# Editing a minibinder against an acyl carrier protein

The target was an acyl carrier protein from Actinomycetes.

Target sequence: MDALMNQSAALRFVAEAVEEVAGIPAEEVEPGKSLVDDLGIDSLSMVEIAFTLQRQAGDEIPDEELATITTVQDLVDLVRERVEHSQ

Starting binder sequence: SEAERIVASIYEKIEKVAATDDIKKAEDLIVEIAAGFFRLLNLPGVPGEAKAKAVKEILKELKKKLAKKGKEFQNLLRRIERFIQLVIEEILNQ

Folding the sequences together gives this model.
């Protein structure tokens, strides 16, 4: 398949994880939004979201990359990078 | 070993959570503990059964240390316990 996840597919994947953990409707999870400031996601929820993404994507997400995550796009980039490396 | 360093760091943070009544400090420490479990999950070269055993023992210690803390700490414990159970399930499904 185009196993390399494109922007839209990765965004959908991230948005679904955010909705699952934080209850925020997936359509409100937009790339430019700050996870903390715009979506109100706290630090423990951030760890839960990263775990959910790893579980659903089937790829490991290093904890040091979690520390750099600020926006929805940062999560999208992380997901795309992990999919590309696992191949 | 790196696994032993991660586990020791988690136990150190559990002691710090137990030692404080400051809910904001406790929240920060709980996040660090959760990140430690995530690091342990992702650590290569350790059998899943050994990871799961370590995580279960740590959860038991965390529950013990926070058993007499007030409502806000019990809410934090409930949240991290739920996350830890998901981590255990993921380890055992690898």
């Amino acid at each position: 398949m185009d196993a390399l996840m494109n922007q839209s597919a990765a965004l959908r994947f991230v948005a679904e994880a955010v909705e699952e953990v934080a209850g925020i409707p997936a359509e409100e999870v937009e790339p430019g939004k700050s996870l903390v400031d715009d979506l109100g996601i706290d630090s423990l929820s951030m760890v839960e979201i990263a775990f959910t993404l790893q579980r659903q994507a089937g790829d490991e997400i290093p904890d040091e990359e979690l520390a750099t995550i600020t926006t929805v796009q940062d999560l999208v980039d992380l997901v795309r990078e992990r999919v590309e490396h696992s191949q | 070993s790196e696994a032993e360093r991660i586990v020791a760091s988690i136990y150190e943070k559990i002691e710090k959570v137990a030692a404080t009544d400051d809910i904001k400090k406790a929240e920060d420490l709980i996040v660090e503990i959760a990140a430690g479990f995530f690091r342990l999950l992702n650590l290569p070269g350790v059998p899943g059964e050994a990871k799961a055993k370590a995580v279960k023992e740590i959860l038991k210690e965390l529950k013990k240390k926070l058993a007499k803390k007030g409502k806000e700490f019990q809410n934090l414990l409930r949240r991290i316990e739920r996350f830890i159970q998901l981590v255990i399930e993921e380890i055992l499904n690898q």

All structures and binding outcomes here were predicted from modelled interfaces, not measured.

## Design 1: F to L at position 38, E to N at position 90

In the starting binder, the first reference, F38 on helix 2 packed against target A50, F51, Q54 and L66, while E90 on helix 4 touched target F51 and R55. Predicted affinity held about level after the edits, and neither was kept. L38 and N90 each touched only target F51, so the contacts shrank without explaining why so little changed.

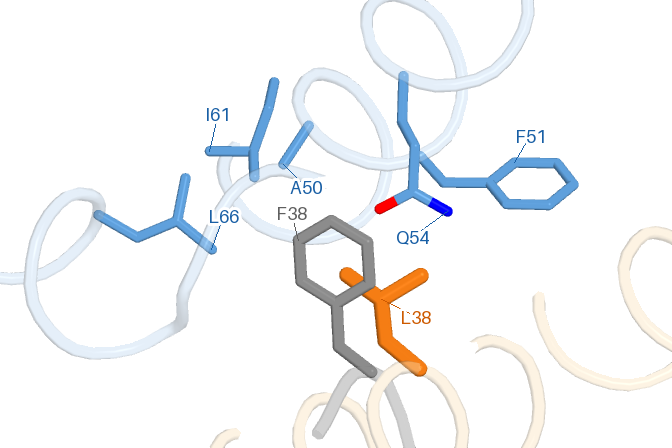
F to L at position 38, with the old side chain gray, the new one orange, and target A50, F51, Q54, I61 and L66 blue. Each close-up shows one of several predicted models, with close polar atoms joined by dashes; the text follows the consensus of the predictions, so the two can differ.

## Design 2: V to M at position 87

Binder V87, on helix 4, rested against target F51. With methionine, the design was predicted to bind far worse than the reference. No reliable pose emerged, but the long, unbranched side chain may have fitted poorly where compact valine had met the aromatic ring.

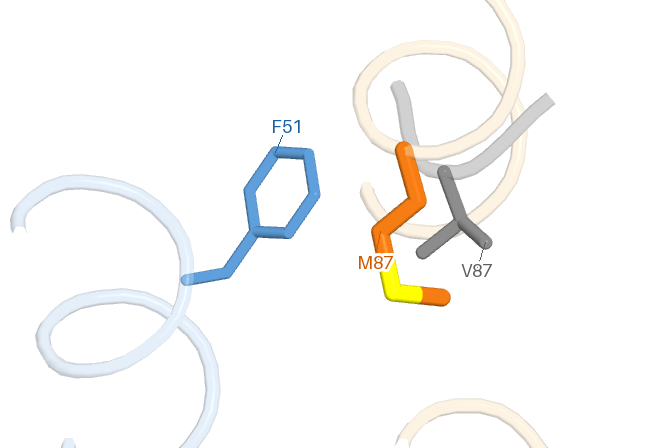
V to M at position 87 beside target F51, overlaid on the reference pose.

## Design 3: N to Y at position 42

On helix 2, binder N42 hydrogen-bonded to target Q54 and packed against target E60. Tyrosine decreased predicted affinity. The binder's placement became uncertain; plausibly, a hydroxyl at the end of a large ring could not reproduce the short amide's hydrogen bond.

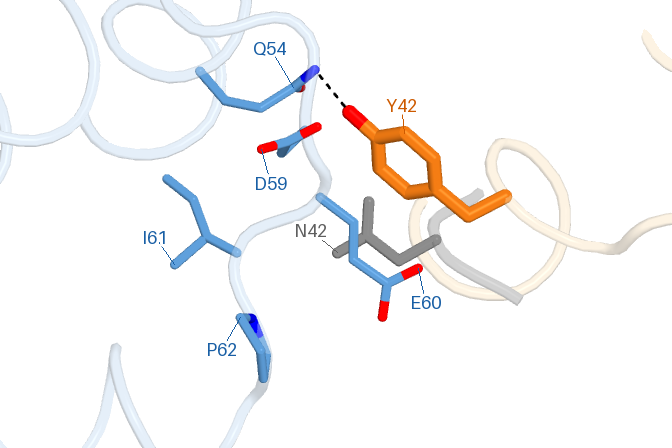
N to Y at position 42, near target Q54, D59, E60, I61 and P62.

## Design 4: V to Y at position 31, N to M at position 42

Binder V31, on helix 2, lay against target S43 and L44, and binder N42 met target Q54 and E60. This design scored far below the reference and had no dependable pose. Tyrosine may have crowded the target helix, and methionine lacked the hydrogen-bonding amide, but their effects could not be separated.

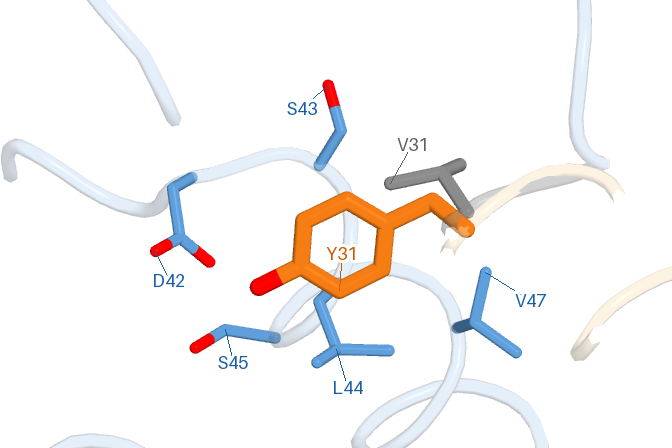
V to Y at position 31, overlaid on the reference pose near target S43, L44 and V47.

## Design 5: A to D at position 8

Binder A8, on helix 1, made no lasting contact with the target. The design scored about level with the reference, which stayed in place. Aspartate made no lasting contact either, so its charge was probably too remote to matter.

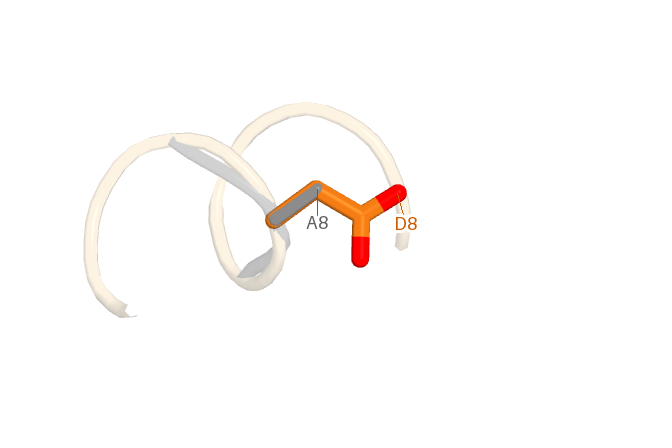
A to D at position 8, with the old binder overlaid on the new pose and no target residue nearby.

## Design 6: R to I at position 39, R to P at position 82

Both binder arginines formed salt bridges, R39 on helix 2 with target D63 and R82 on helix 4 with target E48. Predicted affinity decreased sharply, and the complex could not be modelled reliably. Losing two positive charges facing an acidic surface could have contributed, as could proline, which lacks the backbone hydrogen bond donor that a helix relies on.

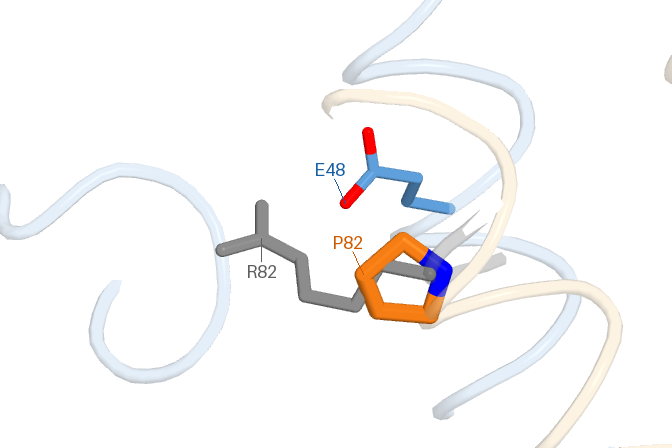
R to P at position 82 opposite target E48, overlaid on the reference pose.

## Design 7: V to W at position 31, V to I at position 87

Binder V31 touched target S43 and L44, while binder V87 touched target F51. The pair of edits scored far below the reference, leaving no trustworthy pose. Tryptophan added much more bulk than isoleucine, making crowding at position 31 the likelier cause, although neither edit was tested alone.

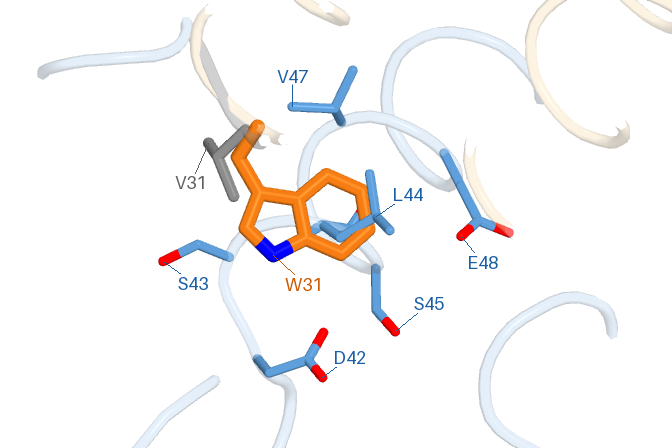
V to W at position 31, overlaid on the reference pose beside target S43, L44 and V47.

## Design 8: N to F at position 42, L to Y at position 86

Binder N42 contacted target Q54 and E60, and L86 on binder helix 4 leaned against target F51. With two aromatic replacements, the design was predicted to bind much worse. Its pose was unresolved. Phenylalanine could not supply the side-chain hydrogen bond, and either ring may have been too bulky.

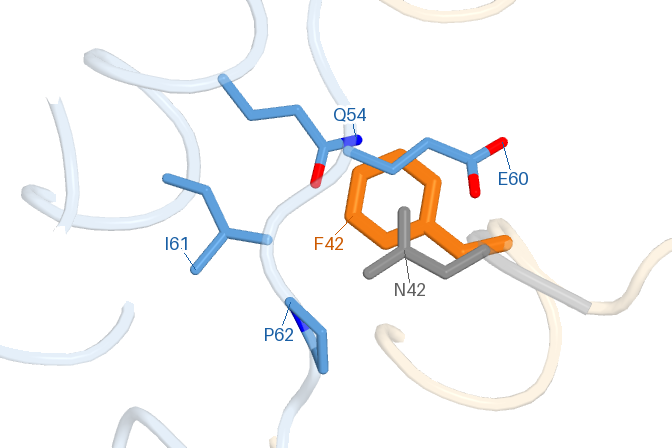
N to F at position 42 near target Q54, E60, I61 and P62, overlaid on the reference pose.

## Design 9: N to S at position 42

This edit put a smaller polar residue where binder N42 had met target Q54 and E60. Predicted affinity decreased, again without a reliable pose. Since both serine and tyrosine fell short as single edits, the position seemed to depend on asparagine's particular reach and hydrogen-bonding geometry.

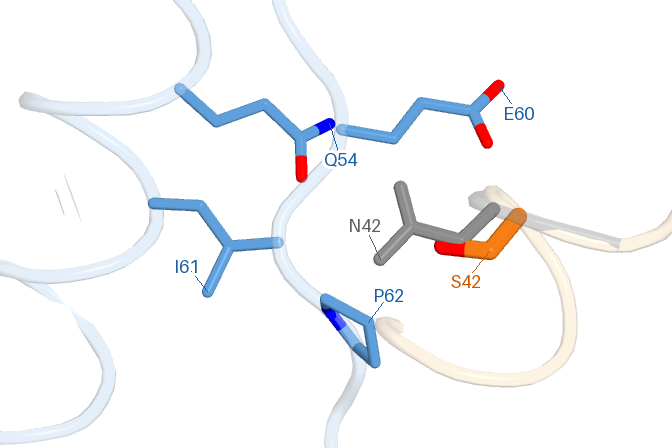
N to S at position 42, overlaid on the reference pose beside target Q54 and E60.

## Design 10: A to K at position 35

Binder A35, on helix 2, only grazed target V47. The lysine design was predicted to bind better and became the reference. K35 packed against target V47 and D63, suggesting that its long carbon chain filled space alanine had left open. Its charge may also have suited the aspartate, though no salt bridge appeared.

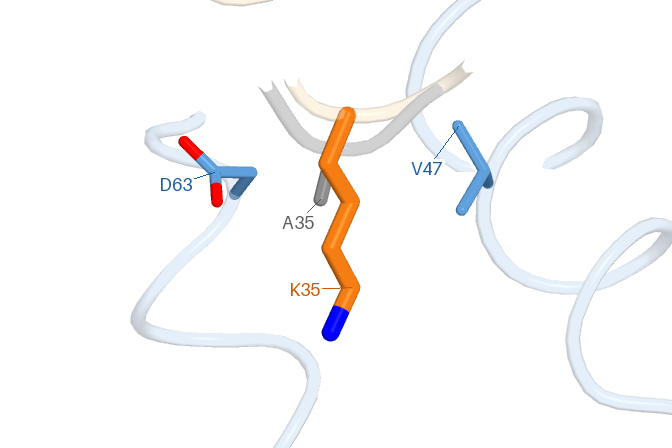
A to K at position 35, with target V47 and D63.

## Design 11: K to E at position 25, K to L at position 35

On binder helix 2, K25 had no persistent target contact, whereas K35 touched target V47 and D63. Predicted affinity was essentially unchanged, and the reference kept both lysines. E25 stayed out of the interface, L35 touched only target V47, and binder F38 picked up target L66. Leucine's apparent adequacy suggested that packing mattered more than charge at position 35.

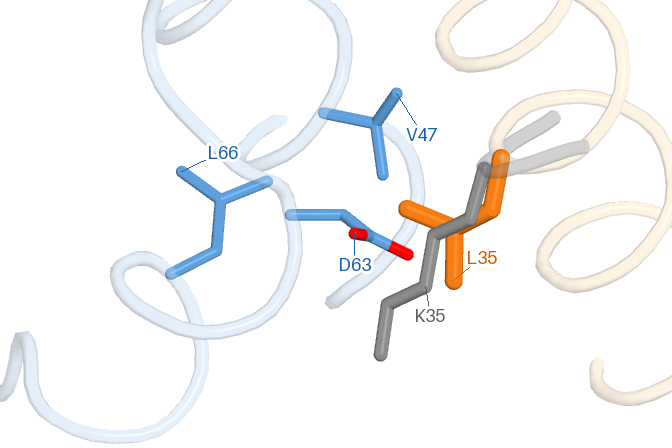
K to L at position 35, with target V47, D63 and L66.

## Design 12: R to E at position 82, F to L at position 83

On helix 4, binder R82 formed a salt bridge with target E48, and neighboring F83 packed against target V47, E48 and F51. The design scored below the reference. E82 made no stable contact, while L83 retained target E48 and F51 but lost V47. Repulsion between the glutamates, reduced packing, or both could have been responsible.

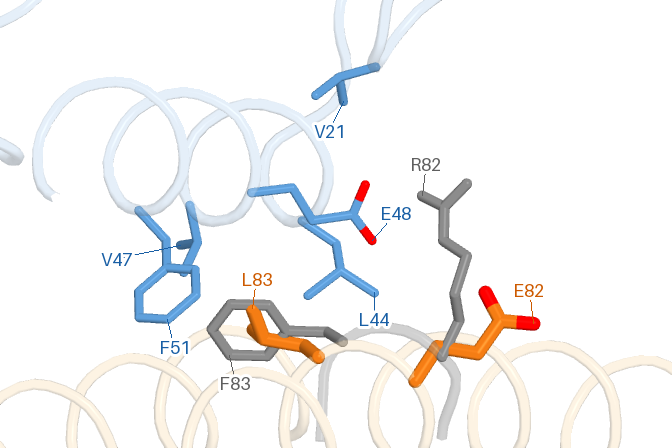
R to E at position 82 and F to L at position 83, near target V47, E48 and F51.

## Design 13: E to F at position 27

Binder E27, early in helix 2, had no consistent partner on the target. Predicted affinity increased with phenylalanine, and the edit joined K35 in the reference. The ring packed against target D42, S43 and L44. It probably helped by extending the buried surface, and perhaps by removing a negative charge near target D42.

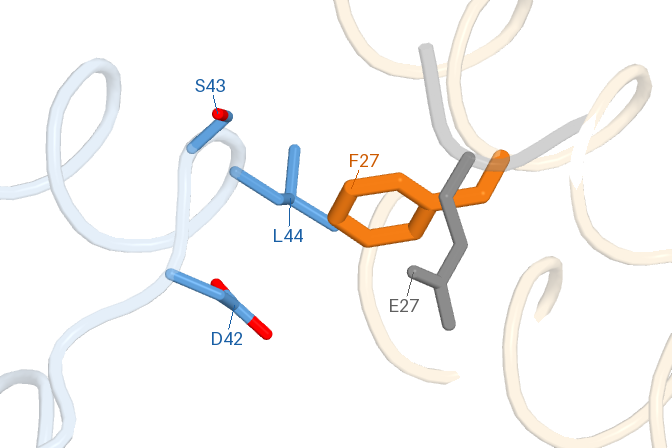
E to F at position 27, with target D42, S43 and L44.

## Design 14: L to A at position 29, V to I at position 87

Binder L29, on helix 2, made no lasting target contact, while binder V87 touched target F51. The design scored above the reference, and both edits were carried forward. A29 stayed out of the interface, and I87 still met target F51. Isoleucine may have packed more snugly while keeping the branching that methionine lacked, although an indirect effect of A29 remained possible. The result also pointed toward tryptophan as the problem in design 7.

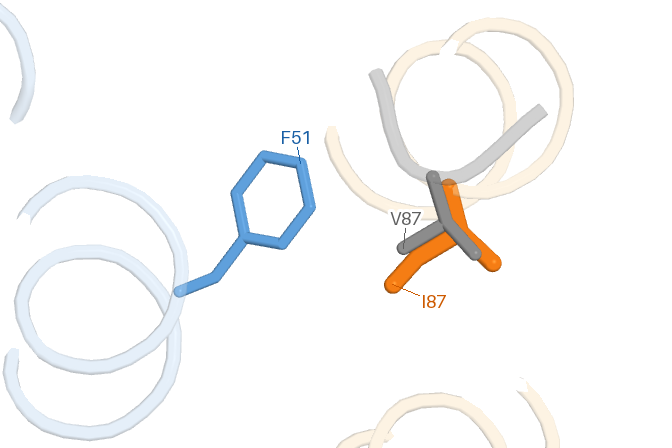
V to I at position 87, beside target F51.

## Design 15: G to K at position 48

Binder G48 sat on helix 3 without a regular target contact. The lysine design was predicted to bind about as well as the reference and was not kept. K48 found no partner either, consistent with a position away from the binding face.

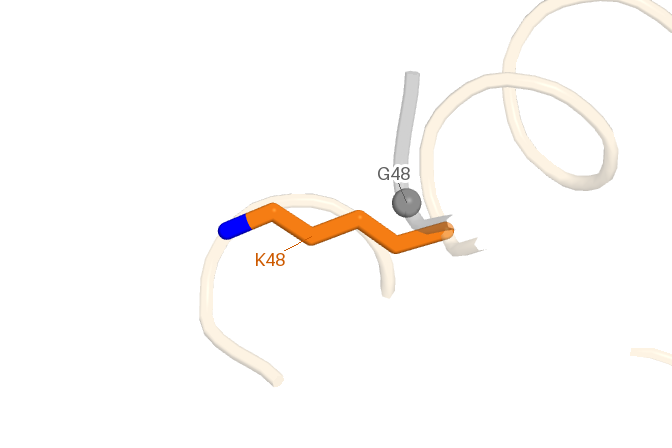
G to K at binder position 48, with no target residue close enough to draw.

## Design 16: R to L at position 39

In the reference, binder R39 formed a salt bridge with target D63. Predicted affinity decreased with leucine. L39 had no sustained contact, and binder K35 formed a salt bridge with target D63 instead. That substitute pairing apparently did not make up for the arginine.

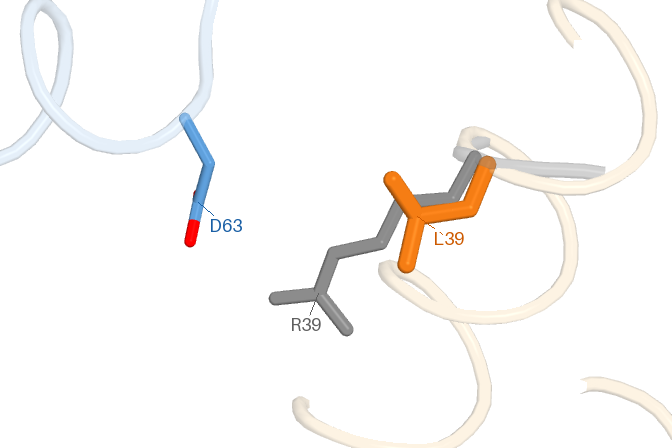
R to L at position 39, opposite target D63.

## Design 17: L to F at position 86

Binder L86 packed against target F51. The phenylalanine design was predicted to bind worse than the reference. F86 touched the same residue, so the contacts did not explain the loss; the larger, rigid ring may simply have fitted less well than leucine.

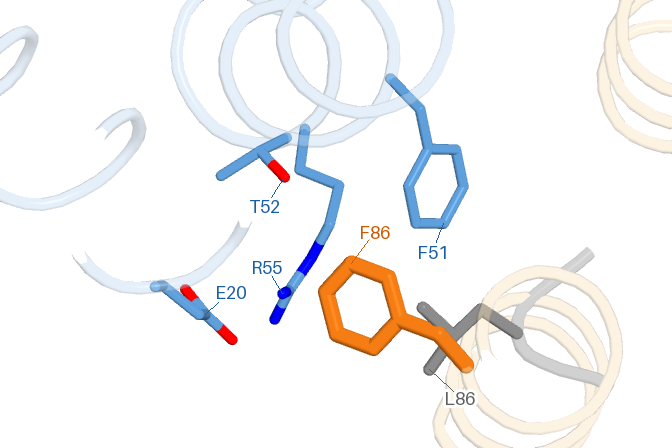
L to F at position 86, with target E20, F51, T52 and R55.

## Design 18: F to R at position 38

Binder F38 lay against target A50, F51 and Q54. With arginine, the design scored below the reference. Yet R38 packed against target V47 and F51, hydrogen-bonded to target Q54 and the I61 backbone, and formed a salt bridge with target D63. Binder A34 also reached target V47. These interactions may not have repaid the cost of stripping water from a charge in a largely nonpolar site, a reading consistent with the tolerance of leucine in design 1.

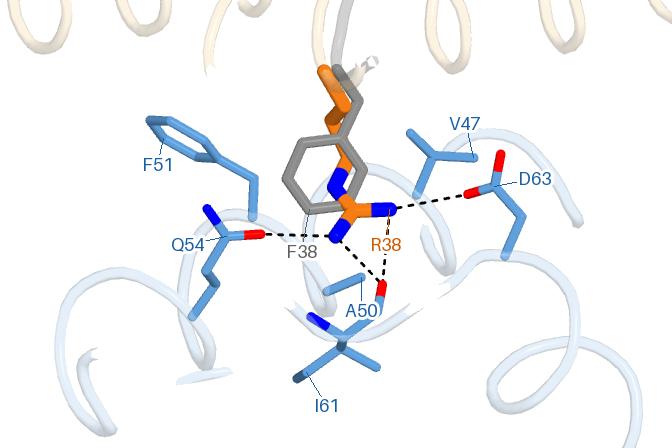
F to R at position 38, among target V47, A50, F51, Q54, I61 and D63.

## Design 19: R to Y at position 39

This edit replaced binder R39, the salt-bridge partner of target D63, with a neutral aromatic residue. Predicted affinity decreased. Y39 hydrogen-bonded to the same aspartate, but this result and the leucine one together suggested that the position called for a positive charge.

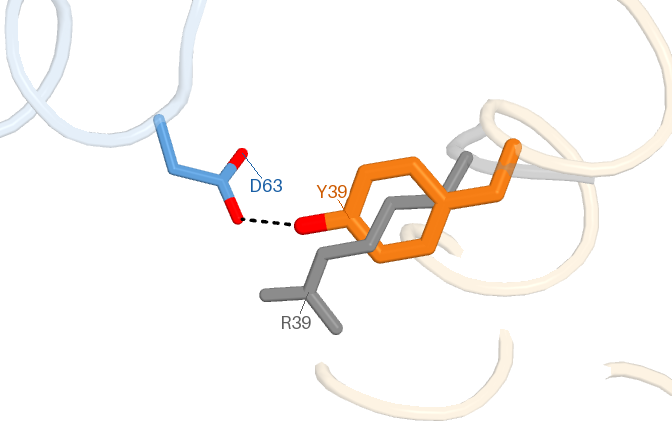
R to Y at position 39, beside target D63.

## The final design and what the target wanted

Design 14 was the best overall and was predicted to bind far better than the start, with a confidently modelled interface. It carried E to F at position 27, L to A at position 29, A to K at position 35 and V to I at position 87.

Final binder sequence: SEAERIVASIYEKIEKVAATDDIKKAFDAIVEIAKGFFRLLNLPGVPGEAKAKAVKEILKELKKKLAKKGKEFQNLLRRIERFIQLIIEEILNQ

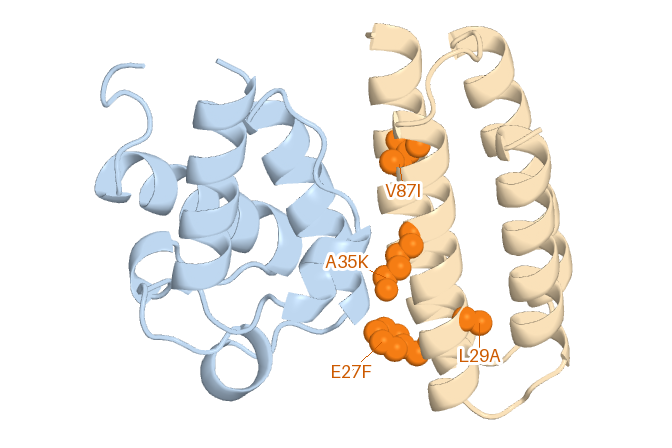
The whole final complex, with the target pale blue, the binder pale orange and side chains that differ from the start as orange spheres.

The predictions favored a nonpolar cluster around target F51, built from binder F38, L41, F83, L86 and I87 on helices 2 and 4. Shape appeared to matter, with leucine preferred at position 86 and a compact, branched residue at 87. Along helix 2, they favored phenylalanine at 27 and valine at 31 against target S43 and L44, and a side chain at 35 long enough to pack against target V47.

Among the polar contacts, they favored arginine at binder position 39 facing target D63, and asparagine at 42 facing target Q54. Binder R79 contacted target D42, L44 and S45 but was never edited. The case for binder R82 was less certain, since it was never changed alone and its salt bridge was absent from the final interface.

The predictions argued against a buried charge at binder position 38, a neutral residue at 39, replacing N42, an aromatic ring at 86 and methionine at 87. More tentatively, from paired edits, they disfavored large rings at 31 and proline or glutamate at 82.